The surface covered by this antibody Fv combines short stretches of helix with neighbouring loops, mixing a nonpolar patch with exposed backbone and several acidic side chains. It belongs to a YqcC-like domain-containing protein from Halomonadaceae.

Target sequence: MNQRTRLSDALTRLEAAMRAADIWGQPTPSPQAFASLEPFALDSMEMAQWLRFVFVARLRTMLASAQPLPQGSSVAAAAEVYLPQMSMGARLPVIEVLREIDLILNDEDGTPALH

Starting design: VH: QVQLQQSDAELVKPGASVKISCKASGYTFTVLDMHWVKQKPEQGLEWIGYIIPYYGNTKYNEKFKGKATLTADKSSSTAYMQLNSLTSEDSAVYFCKMQRFGYWGQGTTLTVSS VL: DIVMTQSQKFMSTSLGNRVSVTCKASQNINGYLAWFQQKPGQSPKTLIYSASYRASGVPDRFTGSGSGTDFTLTINNVQSEDLAEYFCQQGYLLPWTFGGGTKLEIK

The two are predicted to dock like this:
């Protein structure tokens, strides 16, 4: 599968994992929160809000257009630090899909993974 | 609050290697990529590459493959750039930079002189 | 590689004037453009990212505009501390590339 198809499938699985962890249902951030200059907008929204309304939303928009995908992704690292620990038991599947997404985005030459 | 502190200026001979450090504070080192940029007087700025400290993987500008090697030490929150087989063309100021548009380190001057 | 061109290497102005620094990309970069200020002996400082958003702590007399391939940094009411070199950078496609810089001087 090519990078974009692998990413689309992984985003679907990320949403499913977040729903299973009961962290997909988030209030929409304020317009001011989207203007944050801080990494992951941590001064103005929660990590689960950022994952849904910024990360997933942005990547789905990029997939729907001809825009290049982001480089240098370490969102799994941020999730390990900033996701609430109260998501016990379901937290790990979210982190595992985020690691997969990071690897897809960080593919050195954009070539799909073999097999 | 975010601070990138680079190692001191280096004076080295042609053919040597040098390792420049960039110690990060004020944020969690593993959550953001670290970039390196070369600046020569009158020749401008060139992006060298980045490292993702969480994974250890790198990407390089093709012009710097074989010249630069990027590493990171998560336990000390420090990124490194090694430059090999130095020539006078490598004399420059080298910056670490958080993300593609983020904060810059203070710079490390490298002088390669016979 | 995407070539970033700053056609004016030097610009001269007087305090209080308005100046515009231009940057042209060799292809559409979809607004993924930053402007940096570098004062002599200092590291660069991010002024504008994503073409038009000011970085934290940057005075509002600095504005970024443009789209597609043509971008402009405008400095209104030029102050003495604005005497610096200004660079653009694209962040659309690897490798990231920079403009050649524009030095702002006062007559």

All structures here are models, and every effect on binding is predicted from them rather than measured. Binder residues are marked VH or VL, and unmarked residues belong to the target. Numbering is sequential along each chain and follows no antibody scheme. Each candidate is made from the current lead, initially the starting design, and compared with it.

## Candidate 1

VL Tyr92, in CDR-L3, rests against Pro68. What does VL Tyr92Asp do?

Result: The candidate ranks far worse and is dropped. It cannot be placed reliably on the target, so its contacts are unknown. A small, charged side chain is probably a poor partner for a nonpolar proline ring.

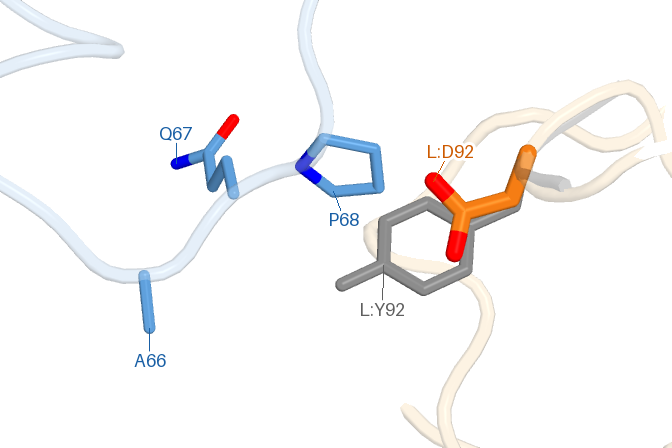
VL Tyr92Asp is overlaid on the earlier pose near Gln67 and Pro68, with the old side chain gray, the new one orange and target residues blue. Dashes in these pictures mark polar contacts in a single prediction; some don't hold up in repeat predictions, and the text doesn't count them.

## Candidate 2

VH Asp33 in CDR-H1 only grazes Gly72, as VL Ser56 in CDR-L2 does Leu37. How does VH Asp33Asn + VL Ser56Arg fare?

Result: Predicted affinity increases greatly, and this becomes the current lead. VH Asn33 hydrogen-bonds to the Gly72 backbone, and VL Arg56 forms a salt bridge with Glu38. VH Val31 gains contact with Val81, while VH Tyr50 loses its hydrogen bond to Gln71. Both edits plausibly suit an acidic surface, one replacing a negative charge with a hydrogen-bond donor and the other adding a positive charge, but their shares cannot be separated.

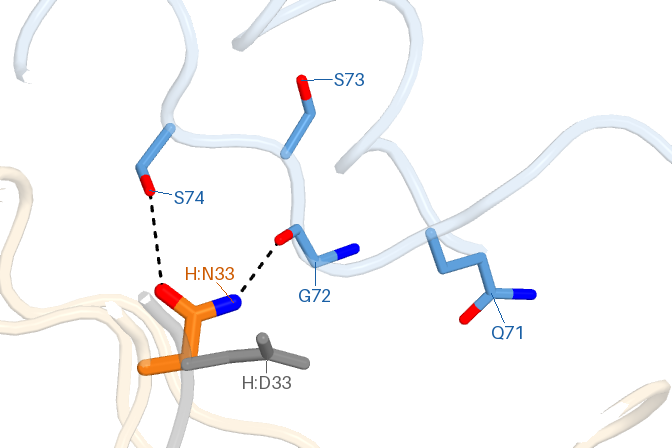
VH Asp33Asn is shown beside Gln71, Gly72, Ser73 and Ser74.

## Candidate 3

VH Tyr55, in CDR-H2, lies against Asp102 and hydrogen-bonds to it. What follows from VH Tyr55Arg?

Result: The predicted effect is strongly negative, and no dependable binding arrangement emerges. Although arginine could pair with aspartate, the tyrosine's shape and hydroxyl position seem to matter more than charge here.

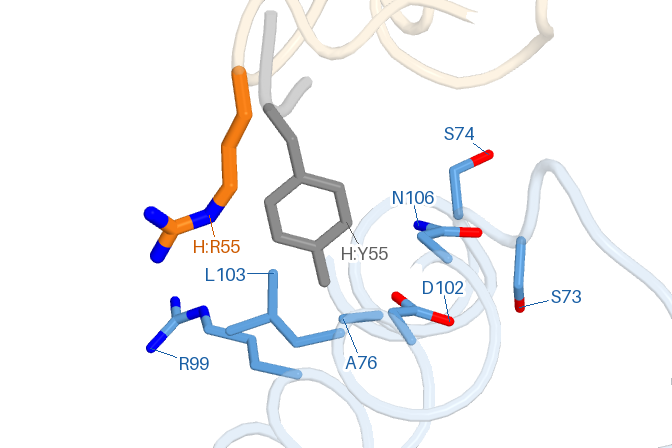
VH Tyr55Arg is overlaid on the earlier pose near Arg99, Asp102 and Asn106.

## Candidate 4

VH Lys59 in CDR-H2 forms a salt bridge with Glu108, and VL Ala55 in CDR-L2 brushes Leu37. Where does VH Lys59Tyr + VL Ala55Met rank?

Result: It ranks worse than the current lead. VH Tyr59 rests on Asp109, VL Met55 finds no lasting contact, and VH Val31 loses Val81. The missing salt bridge is a likely cause, though the methionine may contribute.

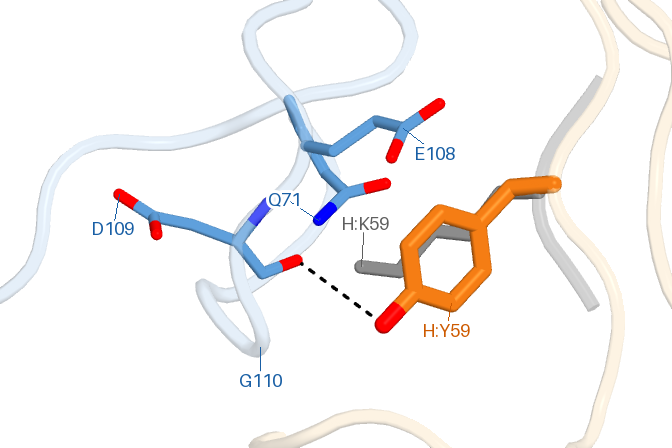
VH Lys59Tyr appears with Gln71, Glu108 and Asp109.

## Candidate 5

VH Tyr54 in CDR-H2 covers Ala76, Ala77 and Glu80 and hydrogen-bonds to Glu80 and Arg99. VL Tyr32 in CDR-L1 hardly reaches Met62. What is the effect of VH Tyr54Ser + VL Tyr32Phe?

Result: The pair is computed to be highly unfavorable. VH Ser54 merely skims Ser74 and Ala77, and VL Phe32 has no stable partner. VH Asn33 gains packing against Gly72, but VH Val31 loses Val81. Serine is probably too short to replace the tyrosine's packing and hydrogen bonds, although neither edit is tested alone.

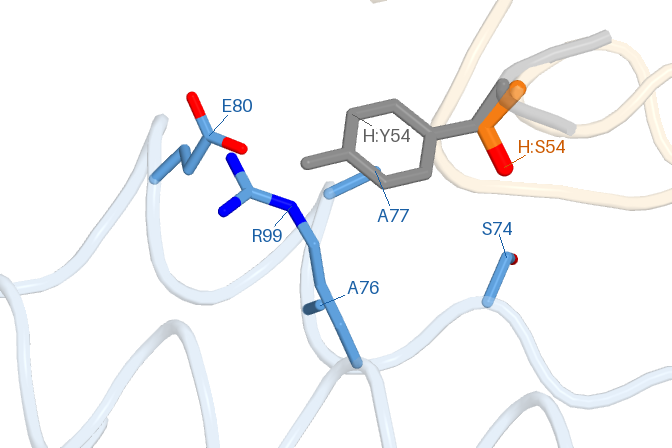
VH Tyr54Ser is drawn with Ala76, Ala77, Glu80 and Arg99.

## Candidate 6

In the current lead, VL Tyr92 makes only light contact with Pro68. What happens with VL Tyr92Phe?

Result: Predicted affinity is about unchanged, and the edit is not kept. VL Phe92 sits against Pro68. Set beside the aspartate result, this suggests that a ring suits the position and the hydroxyl is dispensable.

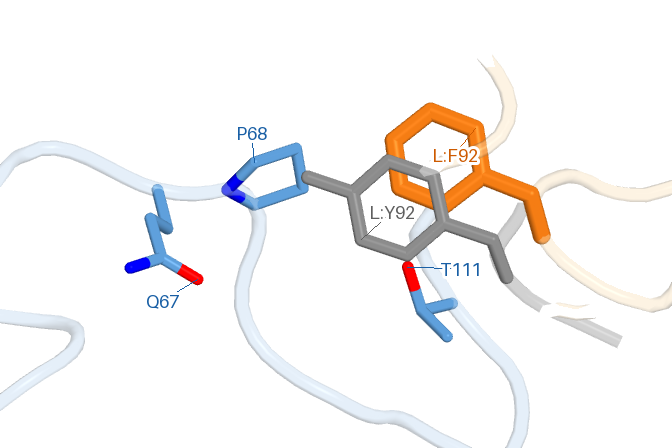
VL Tyr92Phe is shown near Gln67, Pro68 and Thr111.

## Candidate 7

VH Tyr50 in CDR-H2 lies on Gly72 and hydrogen-bonds to its backbone, while VH Gln99 in CDR-H3 grazes Pro39. How does VH Tyr50Asn + VH Gln99Val compare?

Result: It comes out behind in the prediction. Neither new side chain holds a contact with the target. Asparagine can form hydrogen bonds but probably lacks the reach needed here, and the valine may add to the loss.

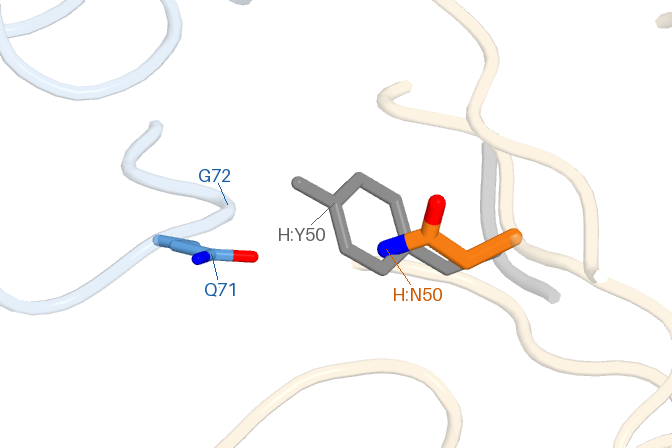
VH Tyr50Asn appears beside Gln71 and Gly72.

## Candidate 8

VH Val31, in CDR-H1, nestles among Phe40, Ala78, Val81 and Tyr82, and its backbone hydrogen-bonds to Ser74. What does VH Val31Thr do?

Result: Predicted affinity decreases. VH Thr31 keeps the backbone bond but packs only against Ala78, while VH Ile52 picks up Asn106. Threonine resembles valine in shape, so the likely cost is bringing a hydroxyl into a nonpolar patch.

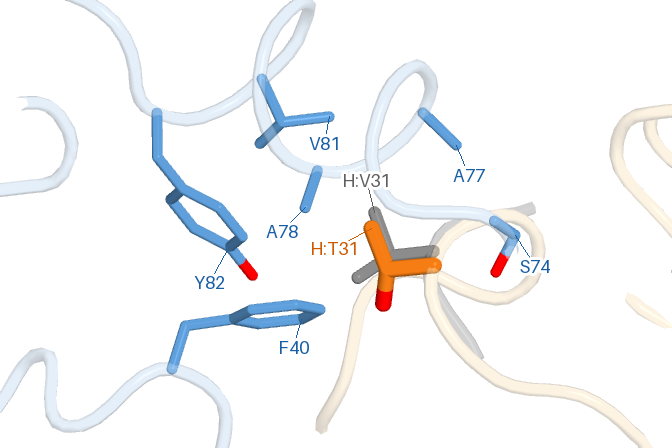
VH Val31Thr is drawn among Phe40, Ala78, Val81 and Tyr82.

## Candidate 9

With the same valine seated in that nonpolar patch, how does VH Val31Asn fare?

Result: This candidate ranks far worse, and its placement on the target is uncertain. Asparagine is more polar than threonine and lacks valine's branching near the backbone, which may explain the larger penalty.

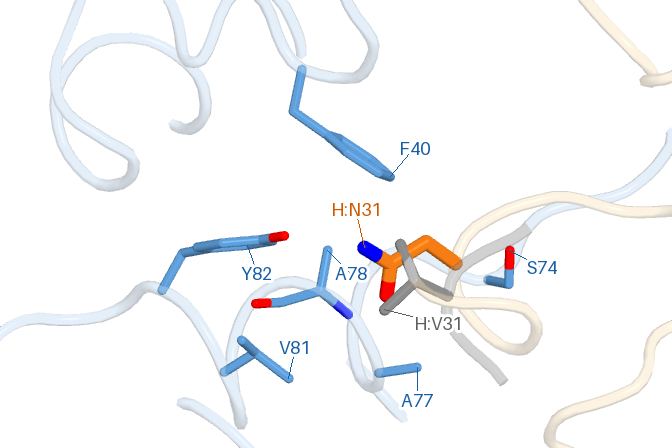
VH Val31Asn is shown with Phe40, Ser74, Ala78, Val81 and Tyr82.

## Candidate 10

VH Gln99 just reaches Pro39, and VL Leu94 in CDR-L3 leans on Gln71. What comes of VH Gln99Glu + VL Leu94Val?

Result: The predicted effect is positive, and both edits enter the current lead. VH Glu99 lightly touches Pro112 and Ala113, and VL Val94 meets Asp109. VH Tyr50 regains its packing and hydrogen bond with Gln71, and VH Lys59 forms a salt bridge with Asp109, though VL Leu93 loses Pro68. The gain may come through these neighbours and cannot be assigned to either edit.

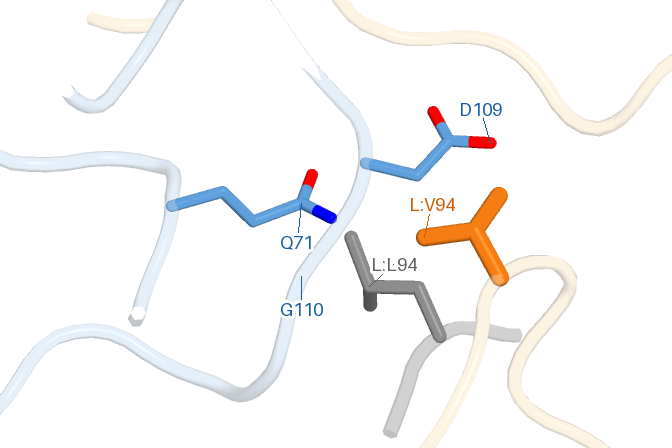
VL Leu94Val appears with Gln71, Asp109 and Gly110.

## Candidate 11

VH Leu32, in CDR-H1, sits against Pro39. How does VH Leu32Phe rank?

Result: The edit is computed to be unfavorable. VH Phe32 touches both Pro39 and Phe40, but VH Val31 loses Ala77 and VH Tyr50 loses its hold on Gln71. The bulkier ring seems to gain contact at the expense of other positions.

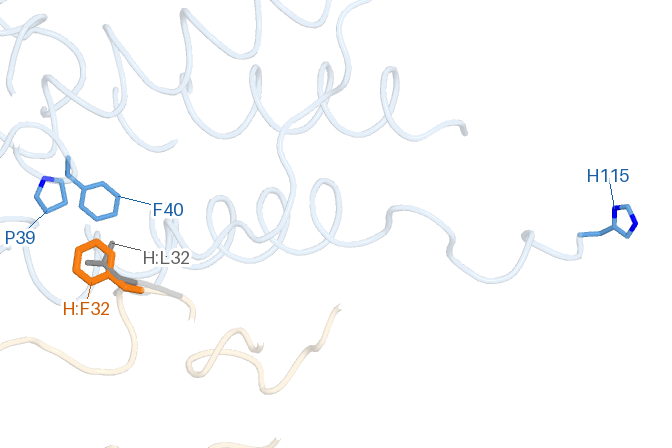
VH Leu32Phe is drawn near Pro39, Phe40 and His115.

## Candidate 12

VH Tyr55 hydrogen-bonds to Asp102, and VH Phe101 in CDR-H3 packs against Leu37, Glu38, Pro39 and His115. What is predicted for VH Tyr55Gly + VH Phe101Glu?

Result: Predicted affinity decreases sharply, with no trustworthy model of the complex. Glycine removes a side chain altogether, while glutamate replaces a ring with a charge that Glu38 may repel. Either edit or both could be responsible.

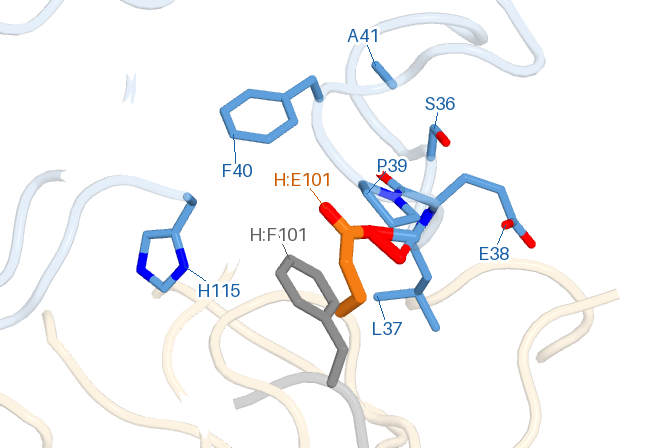
VH Phe101Glu is shown with Leu37, Glu38, Pro39 and His115.

## Candidate 13

VH Arg100 in CDR-H3 brushes Leu114 and His115, and VL Gly91 in CDR-L3 skims Thr111 and Pro112. What does VH Arg100Phe + VL Gly91Asp do?

Result: It comes out about level in the prediction and is not adopted. VH Phe100 rests on His115, and VL Asp91 on Pro112. VH Leu32 and VH Glu99 also reach His115, and VH Tyr55 meets Ser74, but VH Val31 loses its backbone bond to Ser74. The gains and losses may cancel.

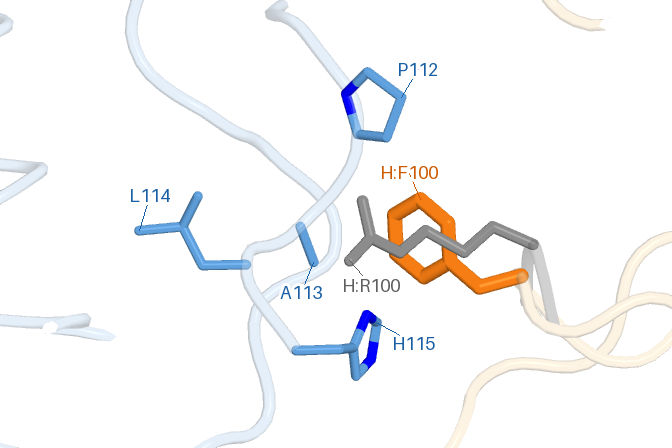
VH Arg100Phe appears beside Pro112, Ala113, Leu114 and His115.

## Candidate 14

VH Tyr50 now packs against and hydrogen-bonds to both Gln71 and Gly72. What follows from VH Tyr50Ser?

Result: The predicted effect is negative. VH Ser50 makes no lasting contact, although VH Lys59 gains one with Gln71. As with asparagine at this position, a short polar side chain apparently cannot span the gap to the loop.

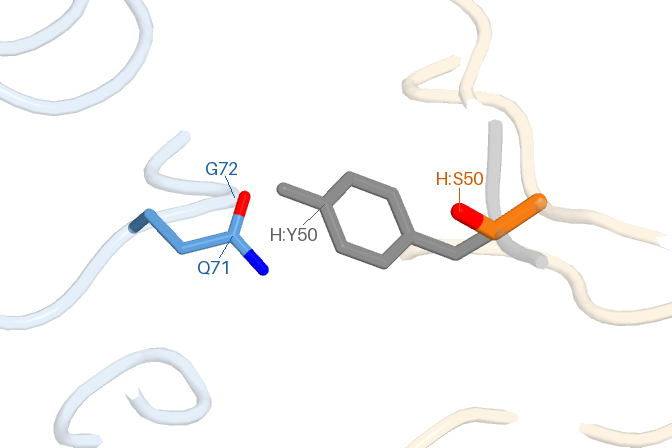
VH Tyr50Ser is drawn next to Gln71 and Gly72.

## Candidate 15

VL Tyr49, a framework residue, lies against Leu37. How does VL Tyr49Gly compare?

Result: It ranks about the same, and the tyrosine stays. VL Gly49 scarcely reaches Leu37, VH Phe101 loses Glu38 and Pro39, and VL Tyr53 gains Ala35. These contacts do not readily explain why removing the ring is tolerated.

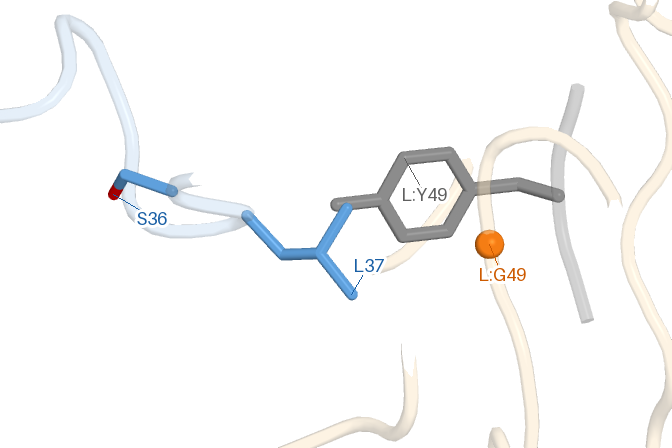
VL Tyr49Gly is shown near Ser36 and Leu37.

## Candidate 16

VL Gly91 still makes only glancing contact with Thr111 and Pro112. What is the effect of VL Gly91Gln?

Result: The candidate comes out ahead in the prediction and becomes the current lead. VL Gln91 packs against Pro112. VL Trp96 gains Thr111, VH Glu99 gains His115 and VH Tyr55 gains Ser74, while VH Phe101 loses Leu37. Glutamine probably fills space that glycine leaves empty. Aspartate also reaches Pro112 but brings no net gain, perhaps because of its charge or its accompanying edit.

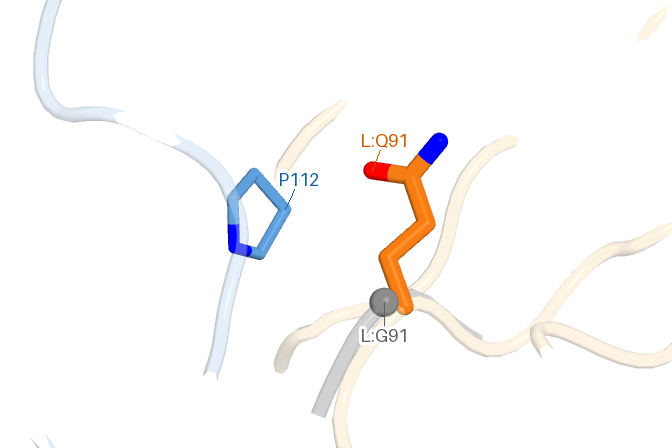
VL Gly91Gln appears beside Pro112.

## The resulting design

Candidate 16 is the best overall and ranks far better than the starting design in the prediction. It carries VH Asp33Asn + VH Gln99Glu + VL Ser56Arg + VL Gly91Gln + VL Leu94Val.

Final design: VH: QVQLQQSDAELVKPGASVKISCKASGYTFTVLNMHWVKQKPEQGLEWIGYIIPYYGNTKYNEKFKGKATLTADKSSSTAYMQLNSLTSEDSAVYFCKMERFGYWGQGTTLTVSS VL: DIVMTQSQKFMSTSLGNRVSVTCKASQNINGYLAWFQQKPGQSPKTLIYSASYRARGVPDRFTGSGSGTDFTLTINNVQSEDLAEYFCQQQYLVPWTFGGGTKLEIK

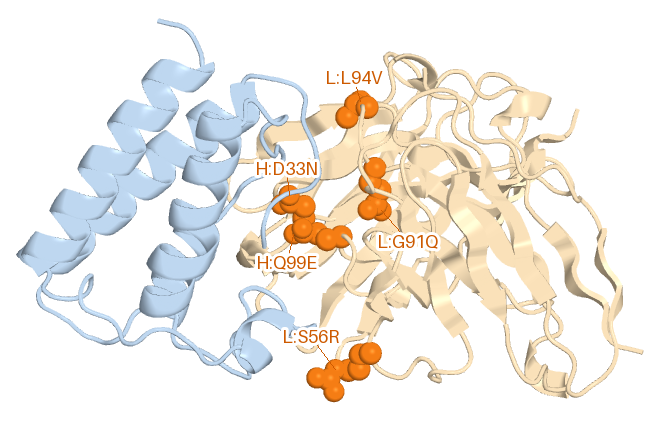
The whole final complex shows the target in pale blue and the binder in pale orange, with side chains that differ from the start as orange spheres.

## What this target wants

The predictions favor a compact nonpolar side chain, VH Val31, in the patch around Phe40, Ala78, Val81 and Tyr82. They also favor CDR-H2 tyrosines that combine reach, packing and hydrogen bonding: VH Tyr50 at Gln71 and Gly72, VH Tyr55 at Asp102 and, judging from a paired edit, VH Tyr54 at Glu80 and Arg99. Neutral VL Gln91 is favored over glycine beside Pro112, and either tyrosine or phenylalanine serves at VL position 92.

Paired edits give less certain support for positive charges facing acidic residues, with VL Arg56 at Glu38 and VH Lys59 at Glu108 or Asp109. The same holds for VH Asn33 bonding to the Gly72 backbone and for aromatic VH Phe101 against Pro39 and His115.

The predictions disfavor polar replacements for VH Val31, shortened CDR-H2 tyrosines, a bulkier ring in place of VH Leu32, and trading VH Tyr55 for arginine or VL Tyr92 for aspartate.